# Side-chain replacements in a minibinder against a guanylate cyclase domain-containing protein

The target was a guanylate cyclase domain-containing protein from Chloroflexota.

Target sequence: MGHLSPVSVLFADARGFTSLIHEHGPEEITPFIDEFFKRCYNIVINHDGIMDHFRGDAILGFFNVPIRHDDHVARAVAAAAEIQAAVPEINLSKGRPDLLKIGAGITTGMALTATVGSNTCTDYTGMGDVANIASRLQGVAKPGEILVSADVYDVVAGTMPGAEKRVLELKGIDEPYEAYVLP

Starting binder sequence: MKEEIIEEYAEEIEKLDPEKAEEFKKVKNGSFEEIDKFLEEVRKTEDLELLGILYKGILVLKYFAKQ

Structure prediction before any mutation:
Amino acid sequence: MGHLSPVSVLFADARGFTSLIHEHGPEEITPFIDEFFKRCYNIVINHDGIMDHFRGDAILGFFNVPIRHDDHVARAVAAAAEIQAAVPEINLSKGRPDLLKIGAGITTGMALTATVGSNTCTDYTGMGDVANIASRLQGVAKPGEILVSADVYDVVAGTMPGAEKRVLELKGIDEPYEAYVLP
Amino acid sequence: MKEEIIEEYAEEIEKLDPEKAEEFKKVKNGSFEEIDKFLEEVRKTEDLELLGILYKGILVLKYFAKQ
């Protein structure tokens, strides 16, 4: 059923979502989130990735499944950059130029993936080290930031020089974790 | 099997939108061009749950078309 496969994982989440709902009410915030998810679906499908939801306000993207692409790391990075670029457009279009803010995290590695045909299964969105670390990276990302693992940066450094190295303390990992903030 | 997998997606789509399920089934053996035409219509979908399952289905159709 499942297979270990190389995948790239993108995790993106709204900064301060609970506070936004509390301060503005769900009626004002829901249209921003709905447009954000719609834009993310379009961006991820354009890179032949799978998008799913996580905890209602986050997105989780998988690349190199089910369709294999040797450049799946670069695709995940491009998708994240496109997503971050979309946020100010959404805000401006709805008259709130600074309301929605997103943090993103990207990792790459081996993950257990469903075979093609698990259409109602969330195996692509299941917990694994690759997805957990992507989640932790997005969790410490400041508004507008894309944090990537060293493995991801190794692939994209030639086209995105000058990334800020950030040494992180991640829950569940005893050693300091080296990540990079993409420019 | 291809047919069983595609039918599972069609059934999930049908629970949300029977018309889209029929459109999905019409392109099940389609070329990339035919699948991409369907994708353009899918992009107009307002219901996020429906959009999500349609996009997953489209990726499965593309996977089989590539094989």

All structures and changes in binding were predicted, and none was measured.

## 1. Mutant E8Y/Y55V

Judged against the starting design, the E8Y/Y55V mutant's predicted hold on the target was far looser. Tyr55, on binder helix 4, had lain against target Tyr41 and Ile45 and hydrogen-bonded to Asn42. Glu8, on helix 1, had only grazed target Gly117 and Asn119. The mutant could not be placed reliably, so the lost ring was a plausible but unproven cause.

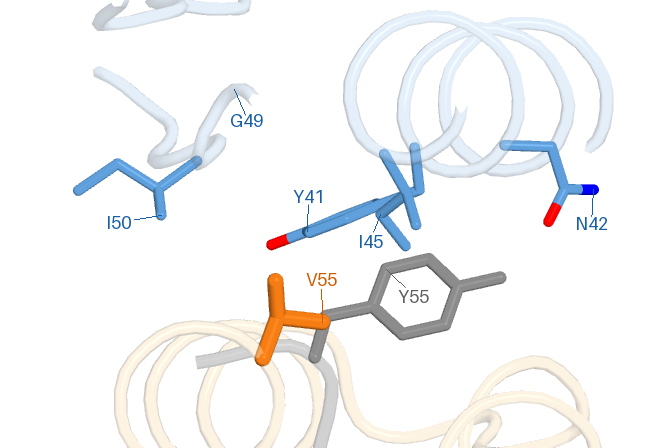
Y55V near target Tyr41, Asn42 and Ile45, with the old side chain gray, the new one orange and target residues blue. Only one of the repeated predictions is pictured each time, with dashes for its possible hydrogen bonds; only those that persist from model to model count as bonds in the text.

## 2. Mutant L39K/Y55E

According to the structural model, L39K with Y55E greatly decreased binding. Binder Leu39, on helix 3, had brushed target Ile45, which Tyr55 also covered. No dependable binding mode emerged, but charged groups probably suited this nonpolar surface poorly, since burying them strips away their water.

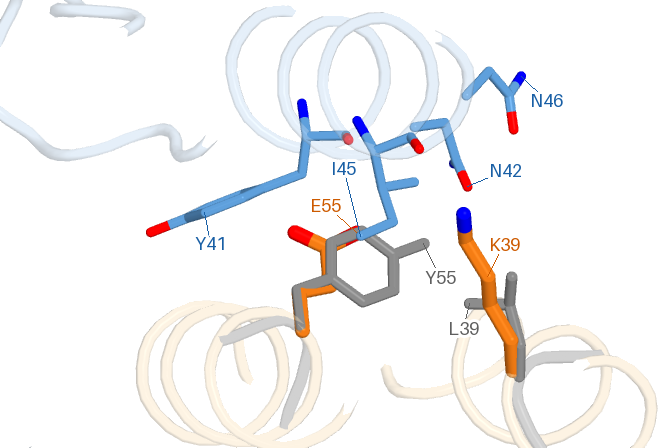
Y55E and L39K laid onto the earlier pose, near target Tyr41, Asn42 and Ile45.

## 3. Mutant I5V

The helix 1 replacement I5V was predicted to strengthen binding. Valine, shorter by one carbon, kept isoleucine's contacts with target loop residues Val116 and Gly117, while binder Tyr63 gained contact with target Pro66. The smaller side chain may have let the binder settle more closely. I5V was carried forward.

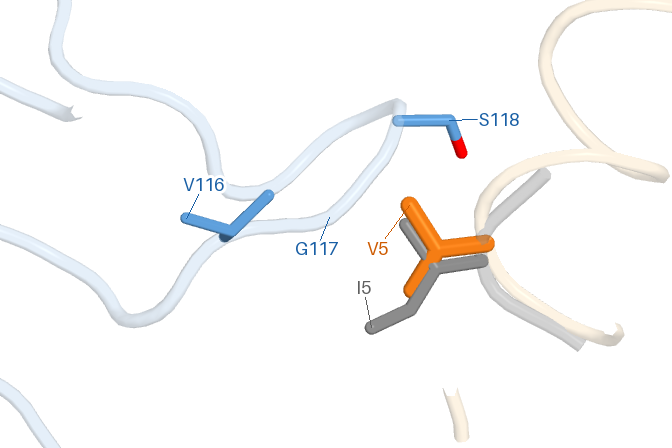
I5V beside target Val116, Gly117 and Ser118.

## 4. Mutant Y9V/K62R

Against the running best, the Y9V/K62R mutant's modelled hold was much looser. Binder Tyr9 had rested on target Gly117 and Ser118, and binder Lys62 had formed a salt bridge with target Asp48. Because arginine preserves the charge, the missing ring seemed the likelier cause, although no trustworthy complex was available to check this.

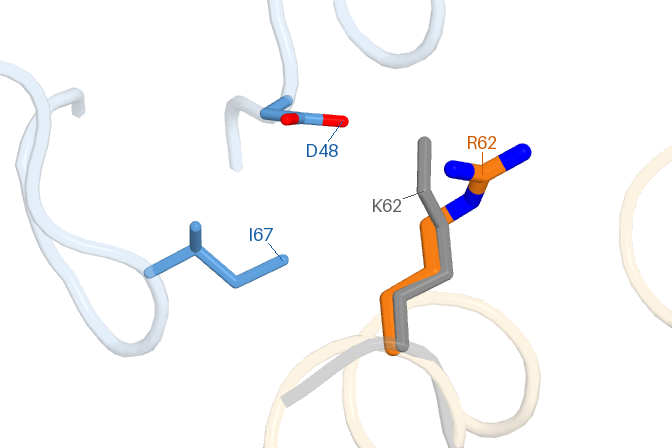
K62R laid onto the earlier pose, near target Asp48 and Ile67.

## 5. Mutant R43S/Y55I

In the model, R43S with Y55I sharply decreased binding. Arg43, on binder helix 3, had hydrogen-bonded to target Asn46, and binder Tyr55 had spanned target Tyr41, Asn42 and Ile45. The mutant's placement was uncertain, but both new side chains may have fallen short of this target helix.

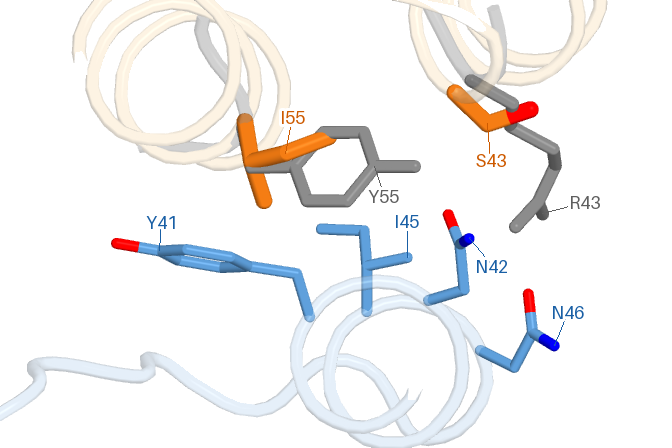
Y55I and R43S laid onto the earlier pose, facing target Tyr41, Asn42, Ile45 and Asn46.

## 6. Mutant R43S/K44Y

The helix 3 replacements R43S and K44Y weakened predicted binding severely. Binder Lys44 had made no lasting target contact, which suggested that losing Arg43's hydrogen bond to target Asn46 was costly. The new contacts were unresolved, however, and harm from Tyr44 could not be excluded.

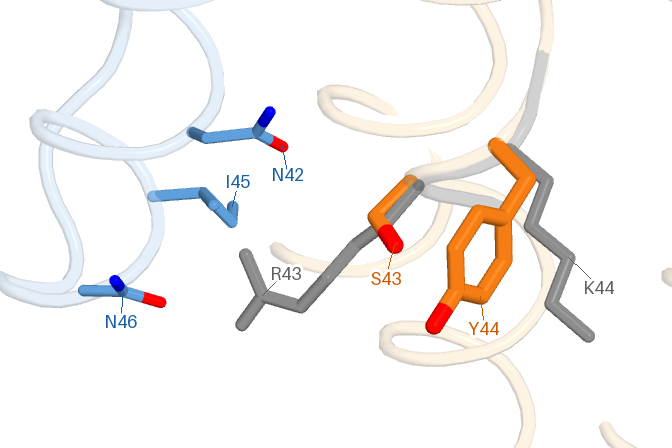
R43S and K44Y laid onto the earlier pose, near target Asn42, Ile45 and Asn46.

## 7. Mutant Y55F/L59Q

Compared with the running best, the Y55F/L59Q mutant's predicted hold was firmer. Binder Phe55 still covered target Tyr41, Asn42 and Ile45, so tyrosine's hydrogen bond to Asn42 appeared dispensable. One helical turn along, Gln59 kept leucine's contacts with target Ile45, Asp48 and Ile50, reached Pro66 and hydrogen-bonded to the Asp48 backbone. Binder Lys62 also met target Ile67.

Glutamine's nonpolar stem and amide tip plausibly suited a site where hydrophobic side chains bordered accessible backbone. Neither replacement was tried alone, and both were kept.

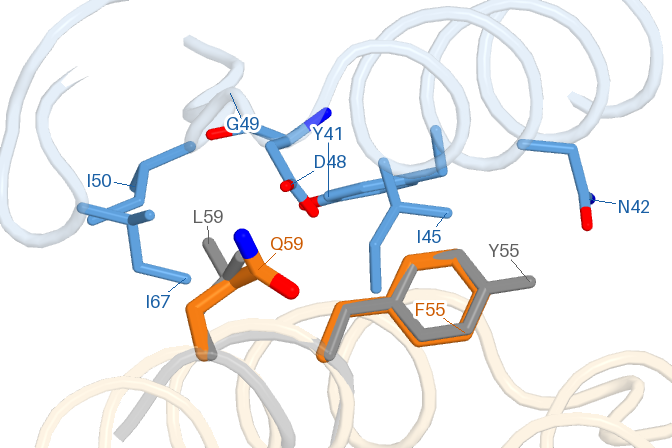
L59Q and Y55F among target Tyr41, Asn42, Ile45, Asp48 and Ile50.

## 8. Mutant K62D/Y63I

According to the model, K62D with Y63I greatly decreased binding. On binder helix 4, Lys62 had paired with target Asp48 and touched Ile67, while Tyr63 had leaned on target Pro66 and Val116. No reliable arrangement was found. Repulsion between binder Asp62 and target Asp48, or loss of the ring, could have contributed.

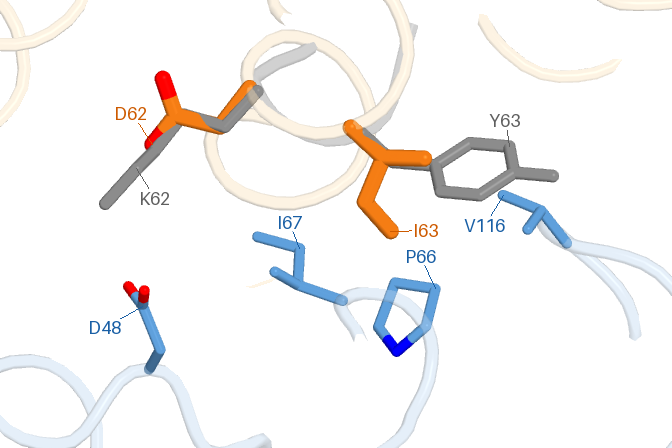
Y63I and K62D laid onto the earlier pose, near target Asp48, Pro66, Ile67 and Val116.

## 9. Mutant R43K/F55I

The binder replacements R43K and F55I were predicted to weaken binding greatly. Arg43 had hydrogen-bonded to target Asn42 and Asn46, a span that lysine's single amino group might not match. Isoleucine lacked the flat face that Phe55 had offered to target Tyr41, Asn42 and Ile45. The complex was poorly defined, and these effects could not be separated.

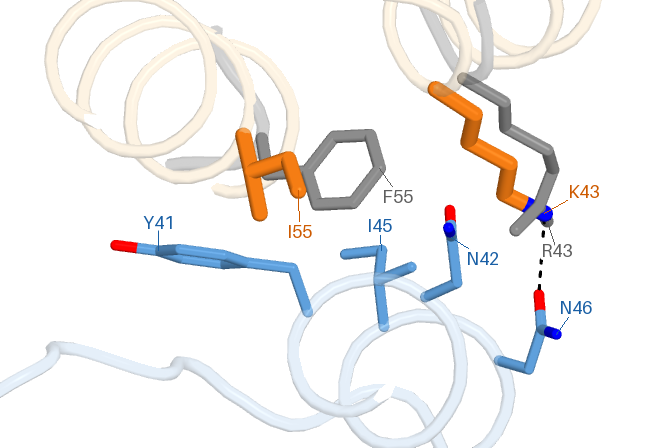
R43K and F55I facing target Tyr41, Asn42, Ile45 and Asn46.

## 10. Mutant F55V

Judged against the running best, the F55V mutant's computed hold was far looser. Binder Val55 still touched target Ile45 but no longer reached Tyr41 or Asn42. New contacts, from binder Leu39 to target Ile45 and from binder Gln59 to the target Gly49 backbone, did not compensate. This mutant isolated position 55 and suggested that a short, branched side chain could not replace the ring's broad coverage.

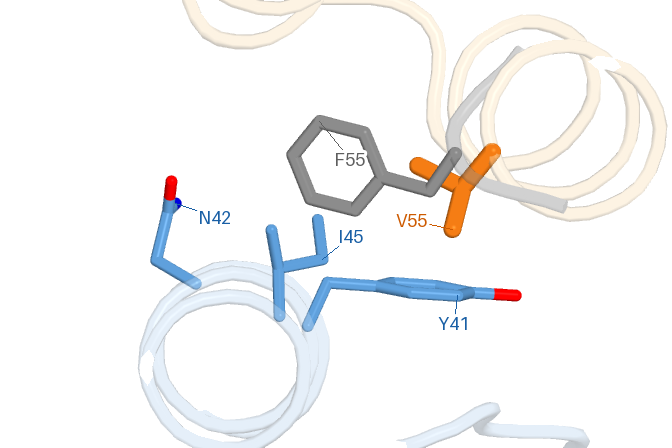
F55V beside target Tyr41, Asn42 and Ile45.

## 11. Mutant T45I/F55V

In the structural model, T45I with F55V steeply decreased binding. Thr45, in a binder loop, had only skimmed target Lys38. The mutant had no convincing placement, but removing the ring from target Tyr41 and Asn42 had already been very costly alone, so the effect of T45I remained unknown.

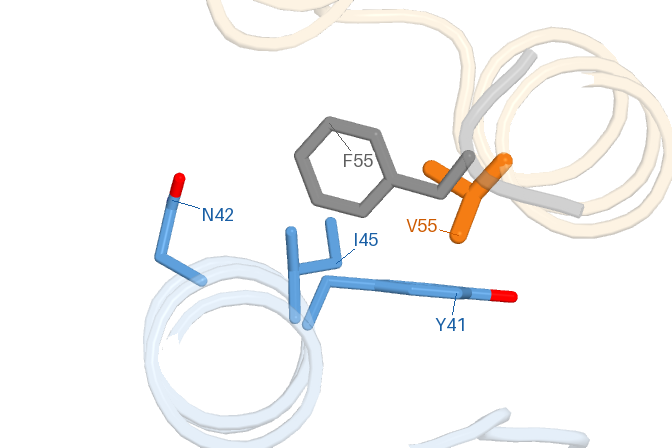
F55V with target Tyr41, Asn42 and Ile45.

## 12. Mutant R43H/V60Y

The paired replacements R43H and V60Y weakened modelled binding by a wide margin. Histidine was probably too short to reproduce arginine's hydrogen bonds to target Asn42 and Asn46. Binder Val60 had lightly touched target Val116, and tyrosine may have crowded that loop. Without a credible complex, both explanations stayed tentative.

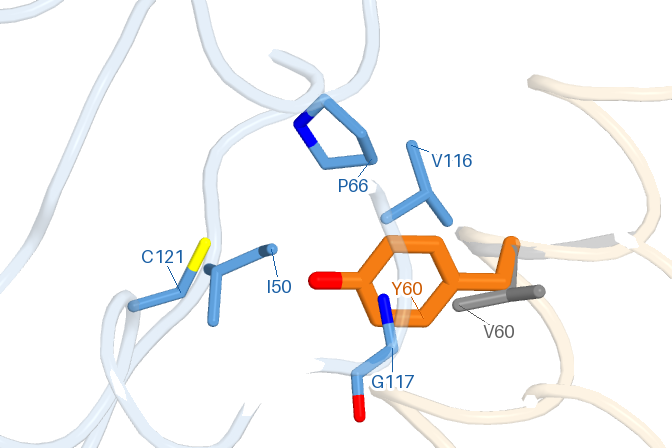
V60Y laid onto the earlier pose, near target Ile50, Pro66, Val116, Gly117 and Cys121.

## 13. Mutant V5I/Q59I

Relative to the running best, the V5I/Q59I mutant's predicted hold was looser. Binder Ile59 kept glutamine's packing partners and added target Ile67, but could not hydrogen-bond to the Asp48 backbone. Binder Lys62 lost touch with Ile67, and binder Ile5 met target Gly117 but not Val116. Both the lost hydrogen bond and the reversal of I5V may have mattered.

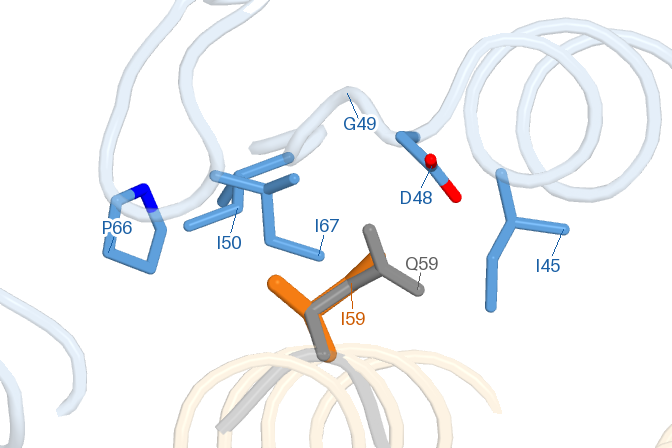
Q59I among target Ile45, Asp48, Ile50, Pro66 and Ile67.

## 14. Mutant V60I

According to the model, V60I left binding essentially unaffected. Binder Val60 had grazed target Val116, and isoleucine extended this to Pro66 and Gly117. These contacts were apparently too glancing to help, and the running best retained valine.

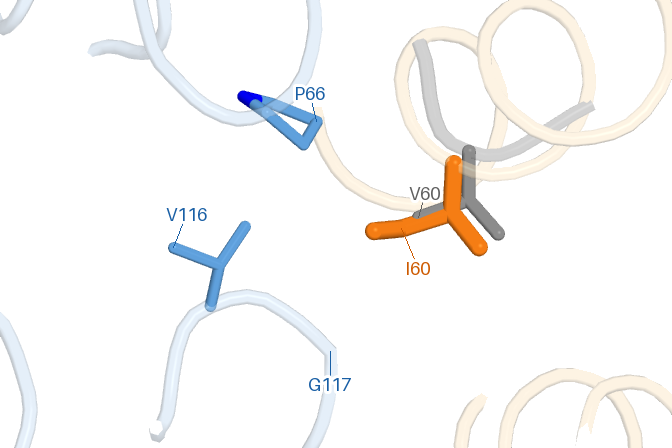
V60I beside target Pro66, Val116 and Gly117.

## 15. Mutant F32L/I53L

The replacements F32L and I53L, on binder helices 3 and 4, were predicted to strengthen binding. Neither position contacted the target consistently before or after, so direct contacts did not explain the gain. Elsewhere, binder Leu39 settled against target Ile45, and binder Gln59 added a hydrogen bond to the target Asp48 side chain, perhaps through repacking within the binder. Both replacements were kept.

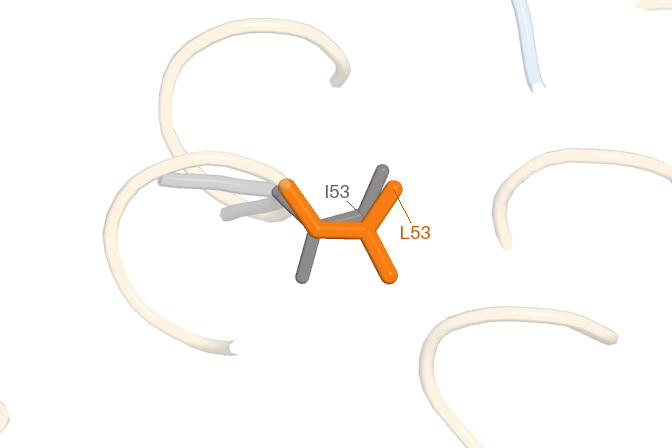
I53L, with no target residue close enough to be drawn.

## The resulting design

The overall best was mutant 15, carrying I5V, F32L, I53L, Y55F and L59Q. Its predicted binding was far better than the starting design's, and its interface was modelled with confidence.

Final binder sequence: MKEEVIEEYAEEIEKLDPEKAEEFKKVKNGSLEEIDKFLEEVRKTEDLELLGLLFKGIQVLKYFAKQ

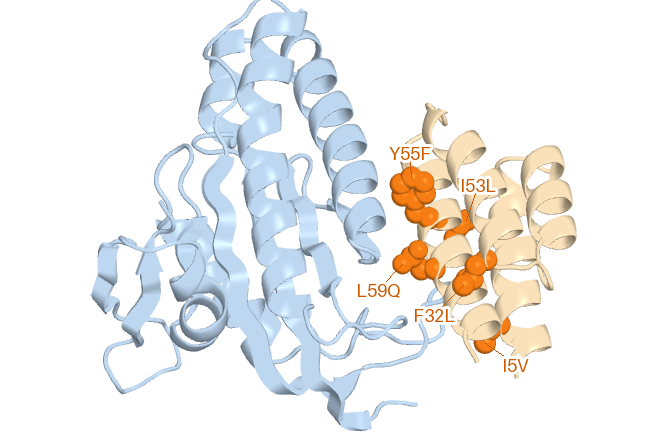
The final complex, with the target pale blue, the binder pale orange and side chains that differ from the start as orange spheres.

## What the target asked of a binder

The predictions favored an aromatic ring at binder position 55, across target Tyr41, Asn42 and Ile45. Phenylalanine served well together with Gln59, which combined packing on target Ile45 and Ile50 with hydrogen bonds to Asp48. Valine was preferred to isoleucine at binder position 5, and the leucine pair at 32 and 53 apparently helped indirectly.

The best design also kept binder Arg43 bridging target Asn42 and Asn46, Lys62 opposite target Asp48, and Tyr9 and Tyr63 on the target's loops. These were only ever replaced alongside other residues, so their individual importance was less certain. Untested contacts included binder Leu48 and Leu51 against target Lys38 and Tyr41, and salt bridges from binder Glu46, Lys56 and Lys66 to target Lys38, Asp52 and Asp48, respectively.

The predictions most clearly disfavored losing the ring at position 55. More tentatively, they argued against charges beside target Ile45, an acid facing target Asp48, shorter side chains at binder position 43 and a bulky ring at position 60.